Client: The target is a methylated-DNA-[protein]-cysteine S-methyltransferase DNA binding domain-containing protein from Acidilobus: MTQRAVEEMVYEAVKRIPRGKVTTYGAIAKALGISPRAVARALSKNPRPIEVPCHRVVMSNGRLGGYSFGGPEAKRRLLESEGVRFDKSGRVLKEHIIRDLSIDKNL

The starting antibody Fv, numbered sequentially along each chain, is: VH: QVQLVQSGAEVKKPGASVKVSCKASGYTDTLYIDHWVRQAPGQGLEWMGRILVIIGYAKYAPRLQDRVTMTRDTSTSTVYMELSSLRSEDTAVYYCARSIGSDDLLYWGQGTTVTVSS VL: DVVMTQSPLSLPVTLGQPASISCKSSQSLVFTSGTNILHWFQQRPGQSPRRLIYKASNRSSGVPDRFSGSGSGTDFTLKISRVEAEDVGVYYCMQSVEIPPTFGQGTRLEIK

This is the structural model for those sequences.
């Protein structure tokens, strides 16, 4: 499988995450049968940041992780503008996190 | 819808800087990106850069990145493009444009003429 | 940078006749879901550019249905089925799948 094919699969999965929700690197990795590191690498190369909403992908514990367009502080600001809320420790509240990305469970 | 209104014409000398503003009116509930595109007299369009307005993060065309800075003031719904170390070849009409969600360059400002002459 | 090549660069057309403008890219413009990130803009004399067609074939709101876009990968076409006087101007294709986004050289449409 080519690196371009991996990137396209990751971007397609992320595009399905609606405003006000997030998913995790692990959930995407599980859905696509690839490593979480491969997911993170694909998202770091995202050429179209709003169309492919890579800011909606967080760590499994709800922490933000990185964001190629200004780091975790920028990522938080984008998520807050979309109605995502955080706890005192800076983790996305569980109600916003989608952990099962099976293709039959459309949002 | 969205309307983009730019600052007025500028005349500058080589070596100076120019700062062009682009003020948005209207409402959108979708994330947007503002771009700057310029057009030298009798020539085509050149993309200069973009800014993710809510977070203030800008990305520039590699040919210009050493001389261009894009900023915003969210309180006035205004983005700015500043071009430094001006040369005569920077004489152009400068446009701002807005992408809304996946709609690239949907709204355009009226253009700002910048003339660089000695 | 992705090079966008338009032809013809000058296009004189008789009123009421069809017009066709070619745009070729130096690499594929296909993005996710088979979507081609290729747009067409019209610039009337003395005016700002206006987006006519986005993502190869979708007409922007308010654009007359005599304008259509087609093509995929590296080869794209803008067609005007019956040219009207108001269509005079310069037409640009643009890709935004790669940074920097790049424009074609422009096609000047004139009435004979």
């Amino acid at each position: 499988m080519t690196q371009r094919a991996v990137e396209e699969m990751v971007y397609e999965a992320v595009k399905r995450i609606p405003r006000g929700k997030v998913t995790t690197y692990g959930a995407i990795a599980k859905a696509l049968g690839i490593s979480p590191r491969a997911v993170a690498r694909a998202l770091s190369k995202n050429p179209r940041p709003i169309e492919v909403p890579c800011h909606r992908v967080v760590m499994s514990n709800g922490r933000l992780g990185g964001y190629s367009f200004g780091g975790p502080e920028a990522k938080r600001r984008l998520l807050e503008s979309e109605g995502v809320r955080f706890d005192k420790s800076g983790r996305v509240l569980k109600e916003h996190i989608i952990r099962d990305l099976s293709i039959d469970k459309n949002l | 819808q969205v309307q983009l209104v730019q600052s007025g014409a500028e005349v500058k000398k080589p070596g100076a800087s120019v700062k062009v503003s682009c003020k948005a009116s209207g409402y959108t509930d979708t994330l947007y990106i503002d771009h700057w595109v310029r057009q030298a007299p009798g020539q085509g369009l050149e993309w200069m850069g973009r800014i993710l307005v809510i977070i203030g993060y800008a990305k520039y065309a590699p040919r210009l990145q050493d001389r261009v800075t894009m900023t915003r003031d969210t309180s006035t719904s205004t983005v700015y493009m500043e071009l430094s170390s001006l040369r005569s070849e920077d004489t152009a009409v400068y446009y701002c444009a807005r992408s809304i969600g996946s709609d690239d360059l949907l709204y355009w400002g009226q253009g700002t003429t910048v003339t660089v002459s000695s | 940078d992705v090079v966008m090549t338009q032809s013809p660069l000058s296009l004189p057309v008789t009123l009421g006749q069809p017009a066709s403008i070619s745009c070729k890219s130096s690499q594929s413009l296909v993005f996710t879901s088979g979507t081609n990130i290729l747009h067409w803009f019209q610039q009337r004399p003395g005016q700002s550019p206006r987006r006519l067609i986005y993502k190869a074939s979708n007409r922007s709101s308010g654009v007359p249905d005599r304008f259509s876009g087609s093509g995929s990968g590296t080869d794209f076409t803008l067609k005007i089925s019956r040219v009207e006087a108001e269509d005079v101007g310069v037409y640009y294709c643009m890709q935004s799948v790669e940074i920097p986004p790049t424009f074609g050289q422009g096609t000047r449409l004139e009435i004979k």

How does it sit?

Consultant: All structures and binding changes here are computed, with no measurement to confirm them. The Fv straddles a target loop. VH L31, I33, R50 and L52 cover target P49 and I50, while VH D104 and VL K55 form salt bridges with target R48 and E51, respectively. On one side, VH reaches target F69 and the helix bearing L78. On the other, VL F31 nestles among target Y11, P47, R48 and V52.

Client: What about VH I54Q with VL T32W/S96Q? VH I54 grazes target S81, VL T32 contacts target Y11, E12 and K15, and VL S96 hydrogen-bonds to target R48.

Consultant: The calculation strongly disfavors this variant. It yields no reliable pose, so contacts cannot explain the result, and no single edit can be blamed.

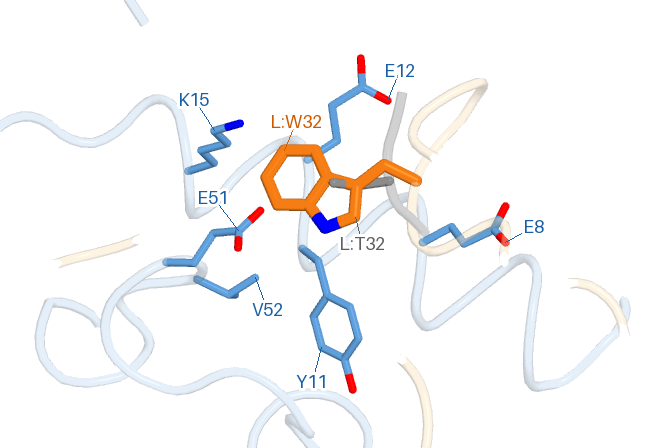
VL T32W is shown with the old side chain gray, the new one orange, and target residues including Y11, E12 and K15 blue. Each close-up shows one of several predicted models, with close polar atoms joined by dashes; some don't hold up in repeat predictions, and the text doesn't count them.

Client: And VL S33K? The serine hydrogen-bonds to target E12.

Consultant: It is predicted to be beneficial and enters the working design. The lysine only brushes target E8. VL F31 gains a backbone hydrogen bond to target R4 and VH L31 reaches target E82, while VL T32 loses its bond to target K15. A positive charge plausibly suits this acidic stretch of helix.

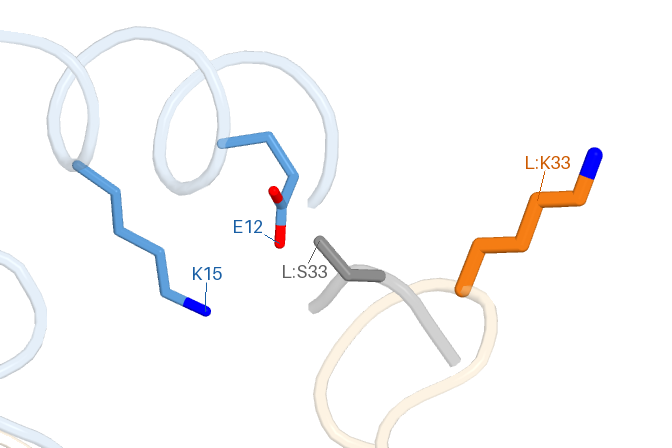
VL S33K is shown with target E12 and K15.

Client: VH I54 now rests against target R77 and L78. What does I54L do?

Consultant: The calculation favors it, so it is carried forward. Leucine keeps both contacts and adds a backbone hydrogen bond to R77. Branching farther from the backbone may fit this helix better.

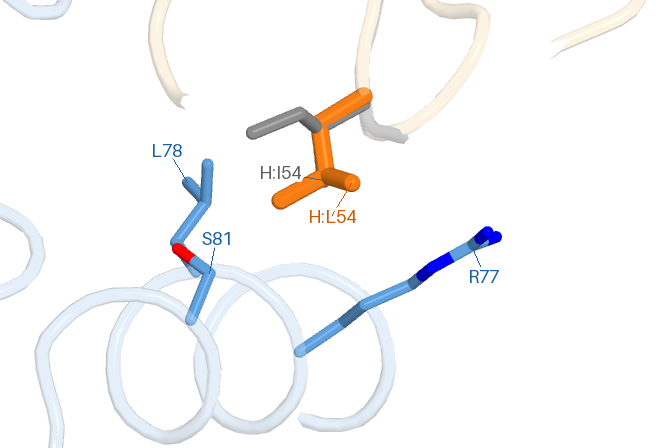
VH I54L is shown with target R77, L78 and S81.

Client: Consider VH L31T/R50K with VL F31W. VH L31 touches target I50, L78 and E82, VH R50 touches target P49, and VL F31 lies between target Y11 and the loop.

Consultant: Together they are predicted to be harmful. Threonine keeps only I50, lysine has no stable contact, and tryptophan retains the packing but loses the bond to target R4. The salt bridge to target R48 also goes. Thinner contact probably matters, though the edits cannot be separated.

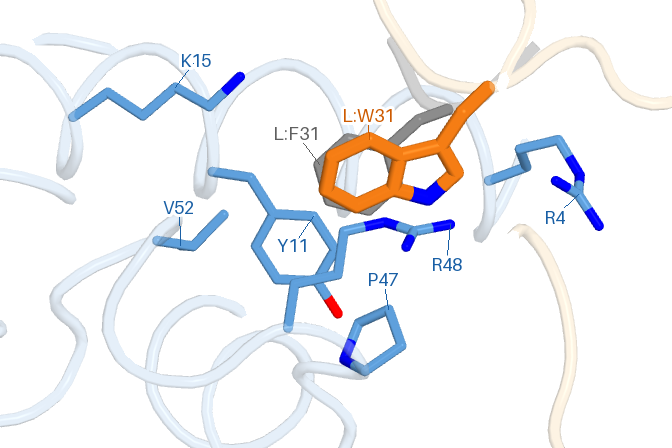
VL F31W is shown with target R4, Y11, P47, R48 and V52.

Client: How about VH L52N, where leucine lies on target P49 and I50?

Consultant: That is predicted to be severely damaging, and no dependable pose emerges. A polar amide is probably a poor partner for this nonpolar patch.

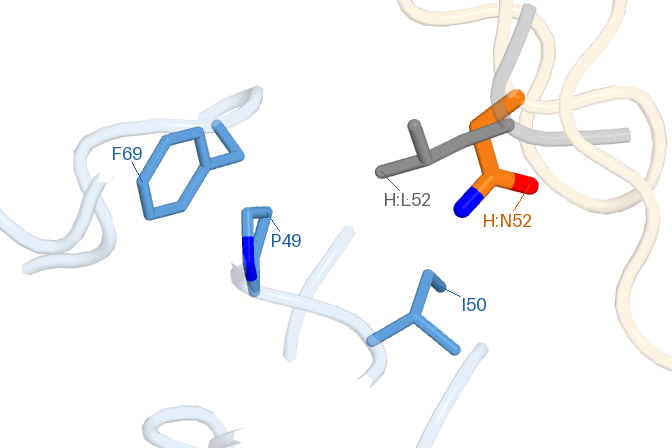
VH L52N is shown with target P49, I50 and F69.

Client: What of VH L54Y/Y57M with VL S96D? The old residues meet target R77 and L78, F69, and R48, respectively.

Consultant: The set is heavily disfavored by the calculation. Tyrosine adds target S81, methionine keeps F69, and aspartate gains a salt bridge to R48, while VH I55 loses target R77 and VL T32 loses target E8. These contacts do not explain so large a drop.

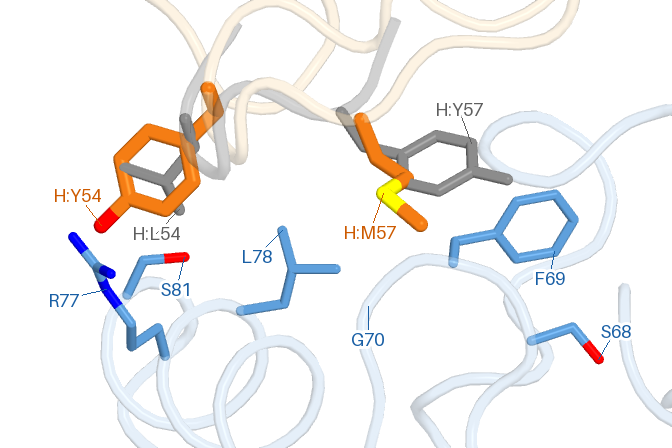
VH L54Y/Y57M is shown with target F69, R77, L78 and S81.

Client: And VH L54W alone, replacing the leucine against target R77 and L78?

Consultant: It is predicted to be highly deleterious. With no trustworthy pose, I can only infer that the indole is too bulky here.

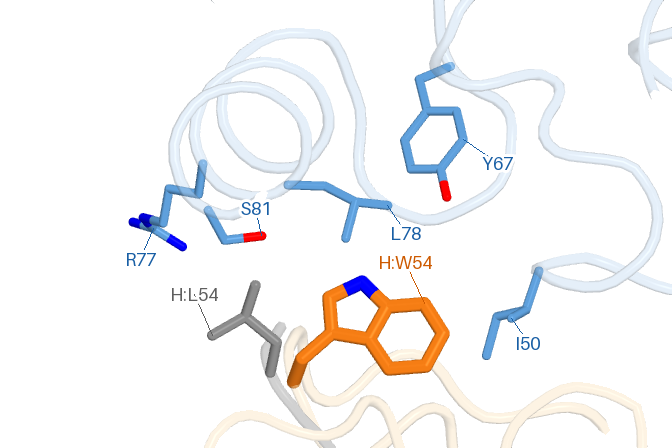
VH L54W is shown with target Y67, R77, L78 and S81.

Client: Take VH L31I/L52I with VL V97L. VH L31 touches target I50, L78 and E82, VH L52 covers target P49 and I50, and VL V97 has no lasting contact.

Consultant: Predicted to be advantageous, this variant becomes the working design. Both isoleucines keep their predecessors' partners, VL L97 skims target P47, and VH R50 leaves target P49. VH D104 also no longer sits near the like-charged target E51. Better fit or less repulsion may contribute, but the credit belongs to the set.

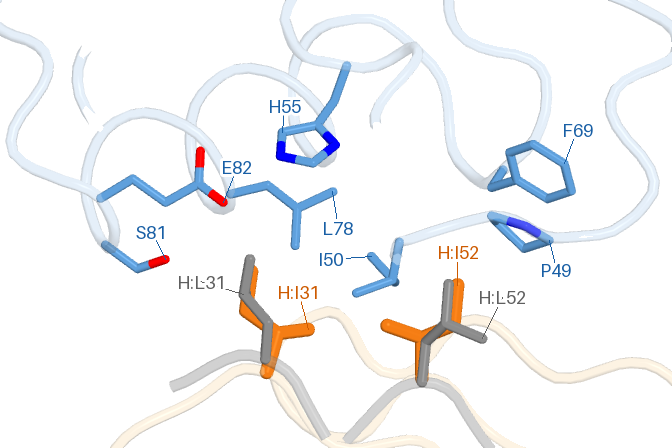
VH L31I/L52I is shown with target P49, I50, L78 and E82.

Client: VL S96 has a backbone hydrogen bond to target R48. What happens with S96Y?

Consultant: The edit is predicted to be neutral, so serine stays. Tyrosine keeps that bond, which suggests it depends little on the side chain.

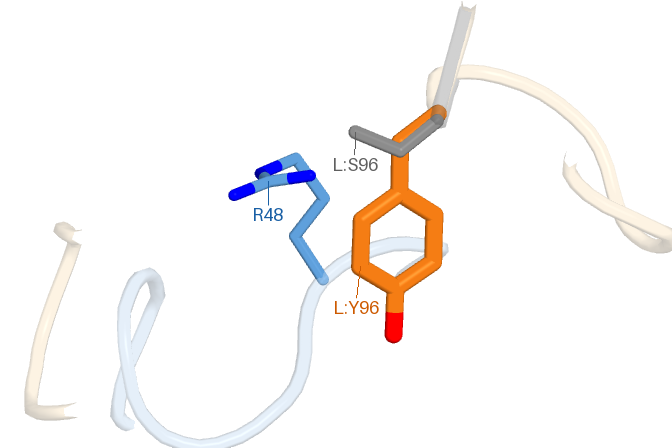
VL S96Y is shown with target R48.

Client: What about VH L54V, at the contact with target R77 and L78?

Consultant: The calculation disfavors it. Valine holds L78 but loses R77, which now lies near the positive VH R72. It seems too short to span both target residues.

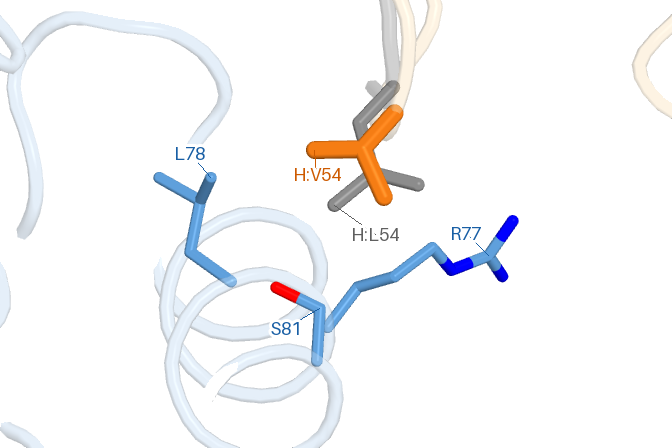
VH L54V is shown with target R77, L78 and S81.

Client: And VL F31V? The ring sits among target Y11, P47, R48 and V52, with a backbone bond to R4.

Consultant: This is predicted to be deleterious. Valine touches only target E8. The salt bridge from VH D104 to target R48 disappears, although VL E98 gains one with target R4. The ring likely helps seat the Fv against the loop.

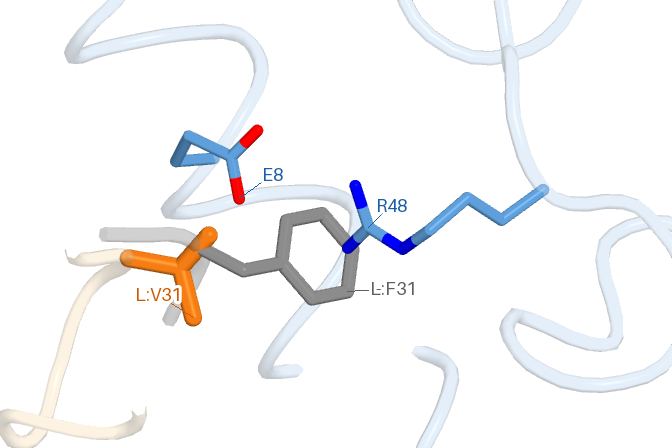
VL F31V is shown with target E8 and R48, with the old binder laid onto the new pose.

Client: How does VH I31V with VL F31L/L97I fare? VH I31 contacts target I50, L78 and E82, VL F31 fills that same niche, and VL L97 grazes target P47.

Consultant: The combination is predicted to be very harmful. VH V31 loses E82, VL L31 trades the niche for target E8, and VL I97 makes only glancing contacts. The salt bridge to target R48 again goes. This echoes VL F31V, though the other edits may contribute.

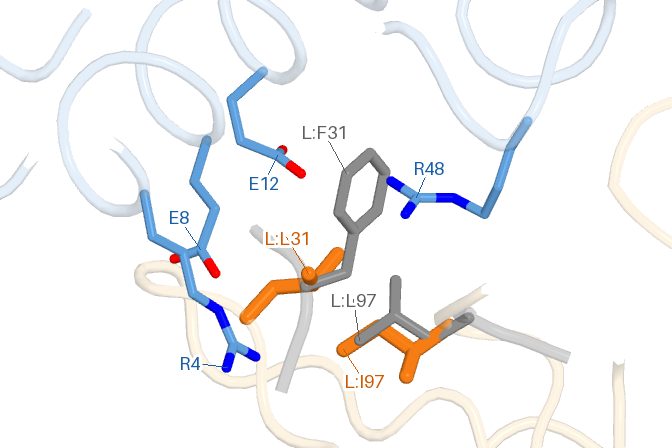
VL F31L/L97I is shown with target R4, E8, E12 and R48, with the old binder laid onto the new pose.

Client: What about VL S96G, at the backbone bond to target R48?

Consultant: It is predicted to be tolerated without gain, leaving the working design unchanged. The bond survives with no side chain at all, so the serine hydroxyl appears dispensable.

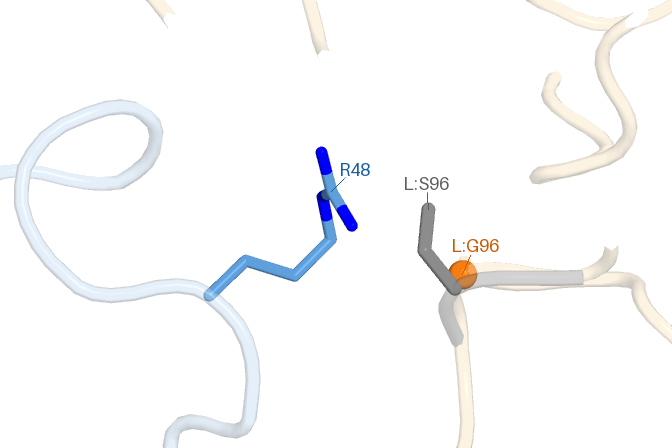
VL S96G is shown with target R48.

Client: Consider VH I52V/L54E/S102Y. The old residues lie against target P49 and I50, R77 and L78, and E51, respectively.

Consultant: The calculation disfavors this by a wide margin. Valine scarcely reaches I50, while tyrosine keeps E51. Glutamate forms a salt bridge with R77 and touches target S81, but gives up L78. The new charge pair apparently cannot offset lost nonpolar packing, though no edit is isolated.

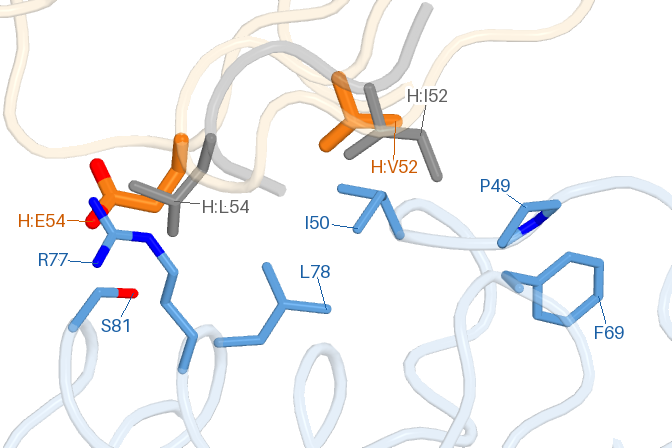
VH I52V/L54E is shown with target P49, I50, R77 and L78.

Client: And VL T32H? Threonine touches target E8, Y11 and E12, hydrogen-bonding to E12.

Consultant: It is predicted to be damaging. Histidine keeps those contacts and adds target K15, but VL K33 loses a backbone hydrogen bond it now makes to E8. The larger residue may displace its neighbor.

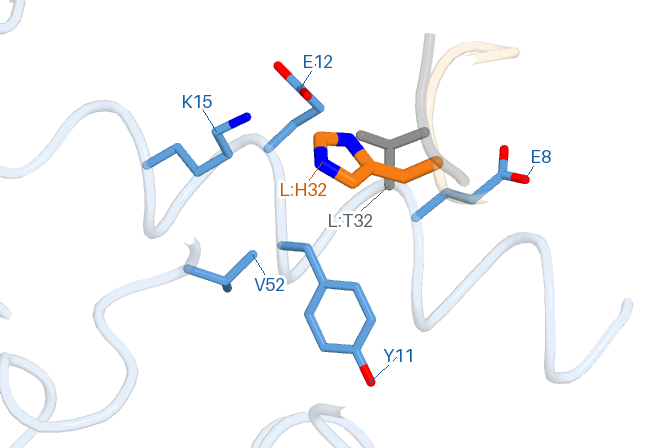
VL T32H is shown with target E8, Y11, E12 and K15.

Client: What of VH L54Q/Y57W with VL F31D? VH L54 meets target R77 and L78, VH Y57 meets target F69 and G70, and VL F31 occupies the niche by target Y11.

Consultant: These edits are predicted to be strongly deleterious, and the pose is unresolved. Making two hydrophobic contacts polar is a plausible cause, but the tryptophan could matter too.

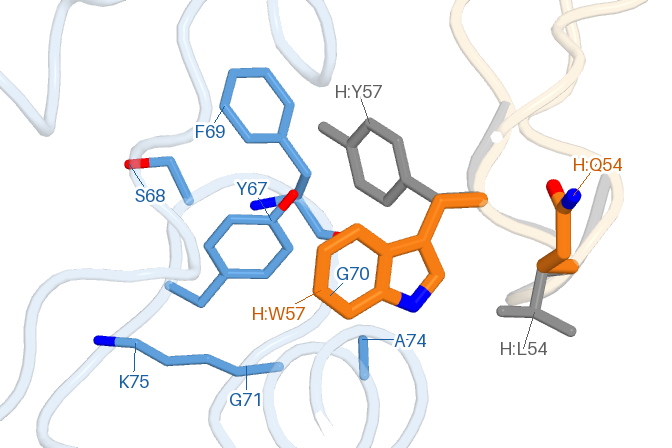
VH L54Q/Y57W is shown with target Y67, F69, G70 and A74, with the variant laid onto the earlier design's pose.

Client: Which design comes out best?

Consultant: The one carrying VH L31I/L52I/I54L and VL S33K/V97L. The calculation strongly favors it over the start, and its interface is confidently modelled. Its sequence is: VH: QVQLVQSGAEVKKPGASVKVSCKASGYTDTIYIDHWVRQAPGQGLEWMGRIIVLIGYAKYAPRLQDRVTMTRDTSTSTVYMELSSLRSEDTAVYYCARSIGSDDLLYWGQGTTVTVSS VL: DVVMTQSPLSLPVTLGQPASISCKSSQSLVFTKGTNILHWFQQRPGQSPRRLIYKASNRSSGVPDRFSGSGSGTDFTLKISRVEAEDVGVYYCMQSLEIPPTFGQGTRLEIK

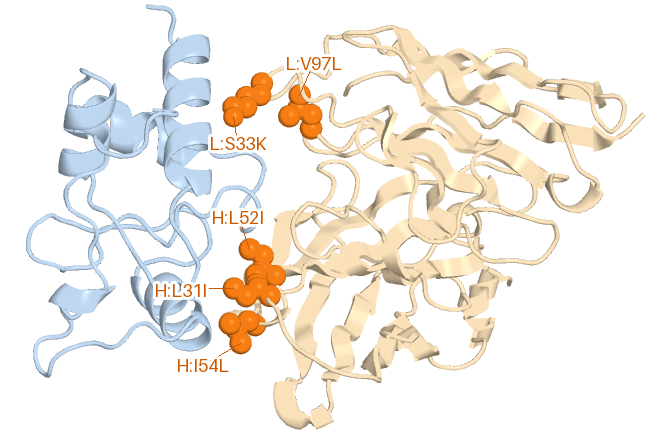
The final complex is shown with the target pale blue, the binder pale orange, and side chains that differ from the start as orange spheres.

Client: So what does this target want from a binder?

Consultant: The predictions favor medium-sized aliphatic side chains on VH: isoleucines at 31 and 52 around target I50, and leucine at 54 against target R77 and L78. On VL, they favor phenylalanine at 31 between target Y11 and the loop, a compact threonine at 32, and lysine at 33, which forms a salt bridge with target E12 in the final model. That model also retains the bridges from VH D104 to target R48 and VL K55 to target E51. VL 96 accepts serine, glycine or tyrosine.

They argue against asparagine at VH 52, a shorter or much bulkier residue at VH 54, histidine at VL 32, and losing the ring at VL 31. Variants that trade hydrophobic packing for a new salt bridge are also disfavored.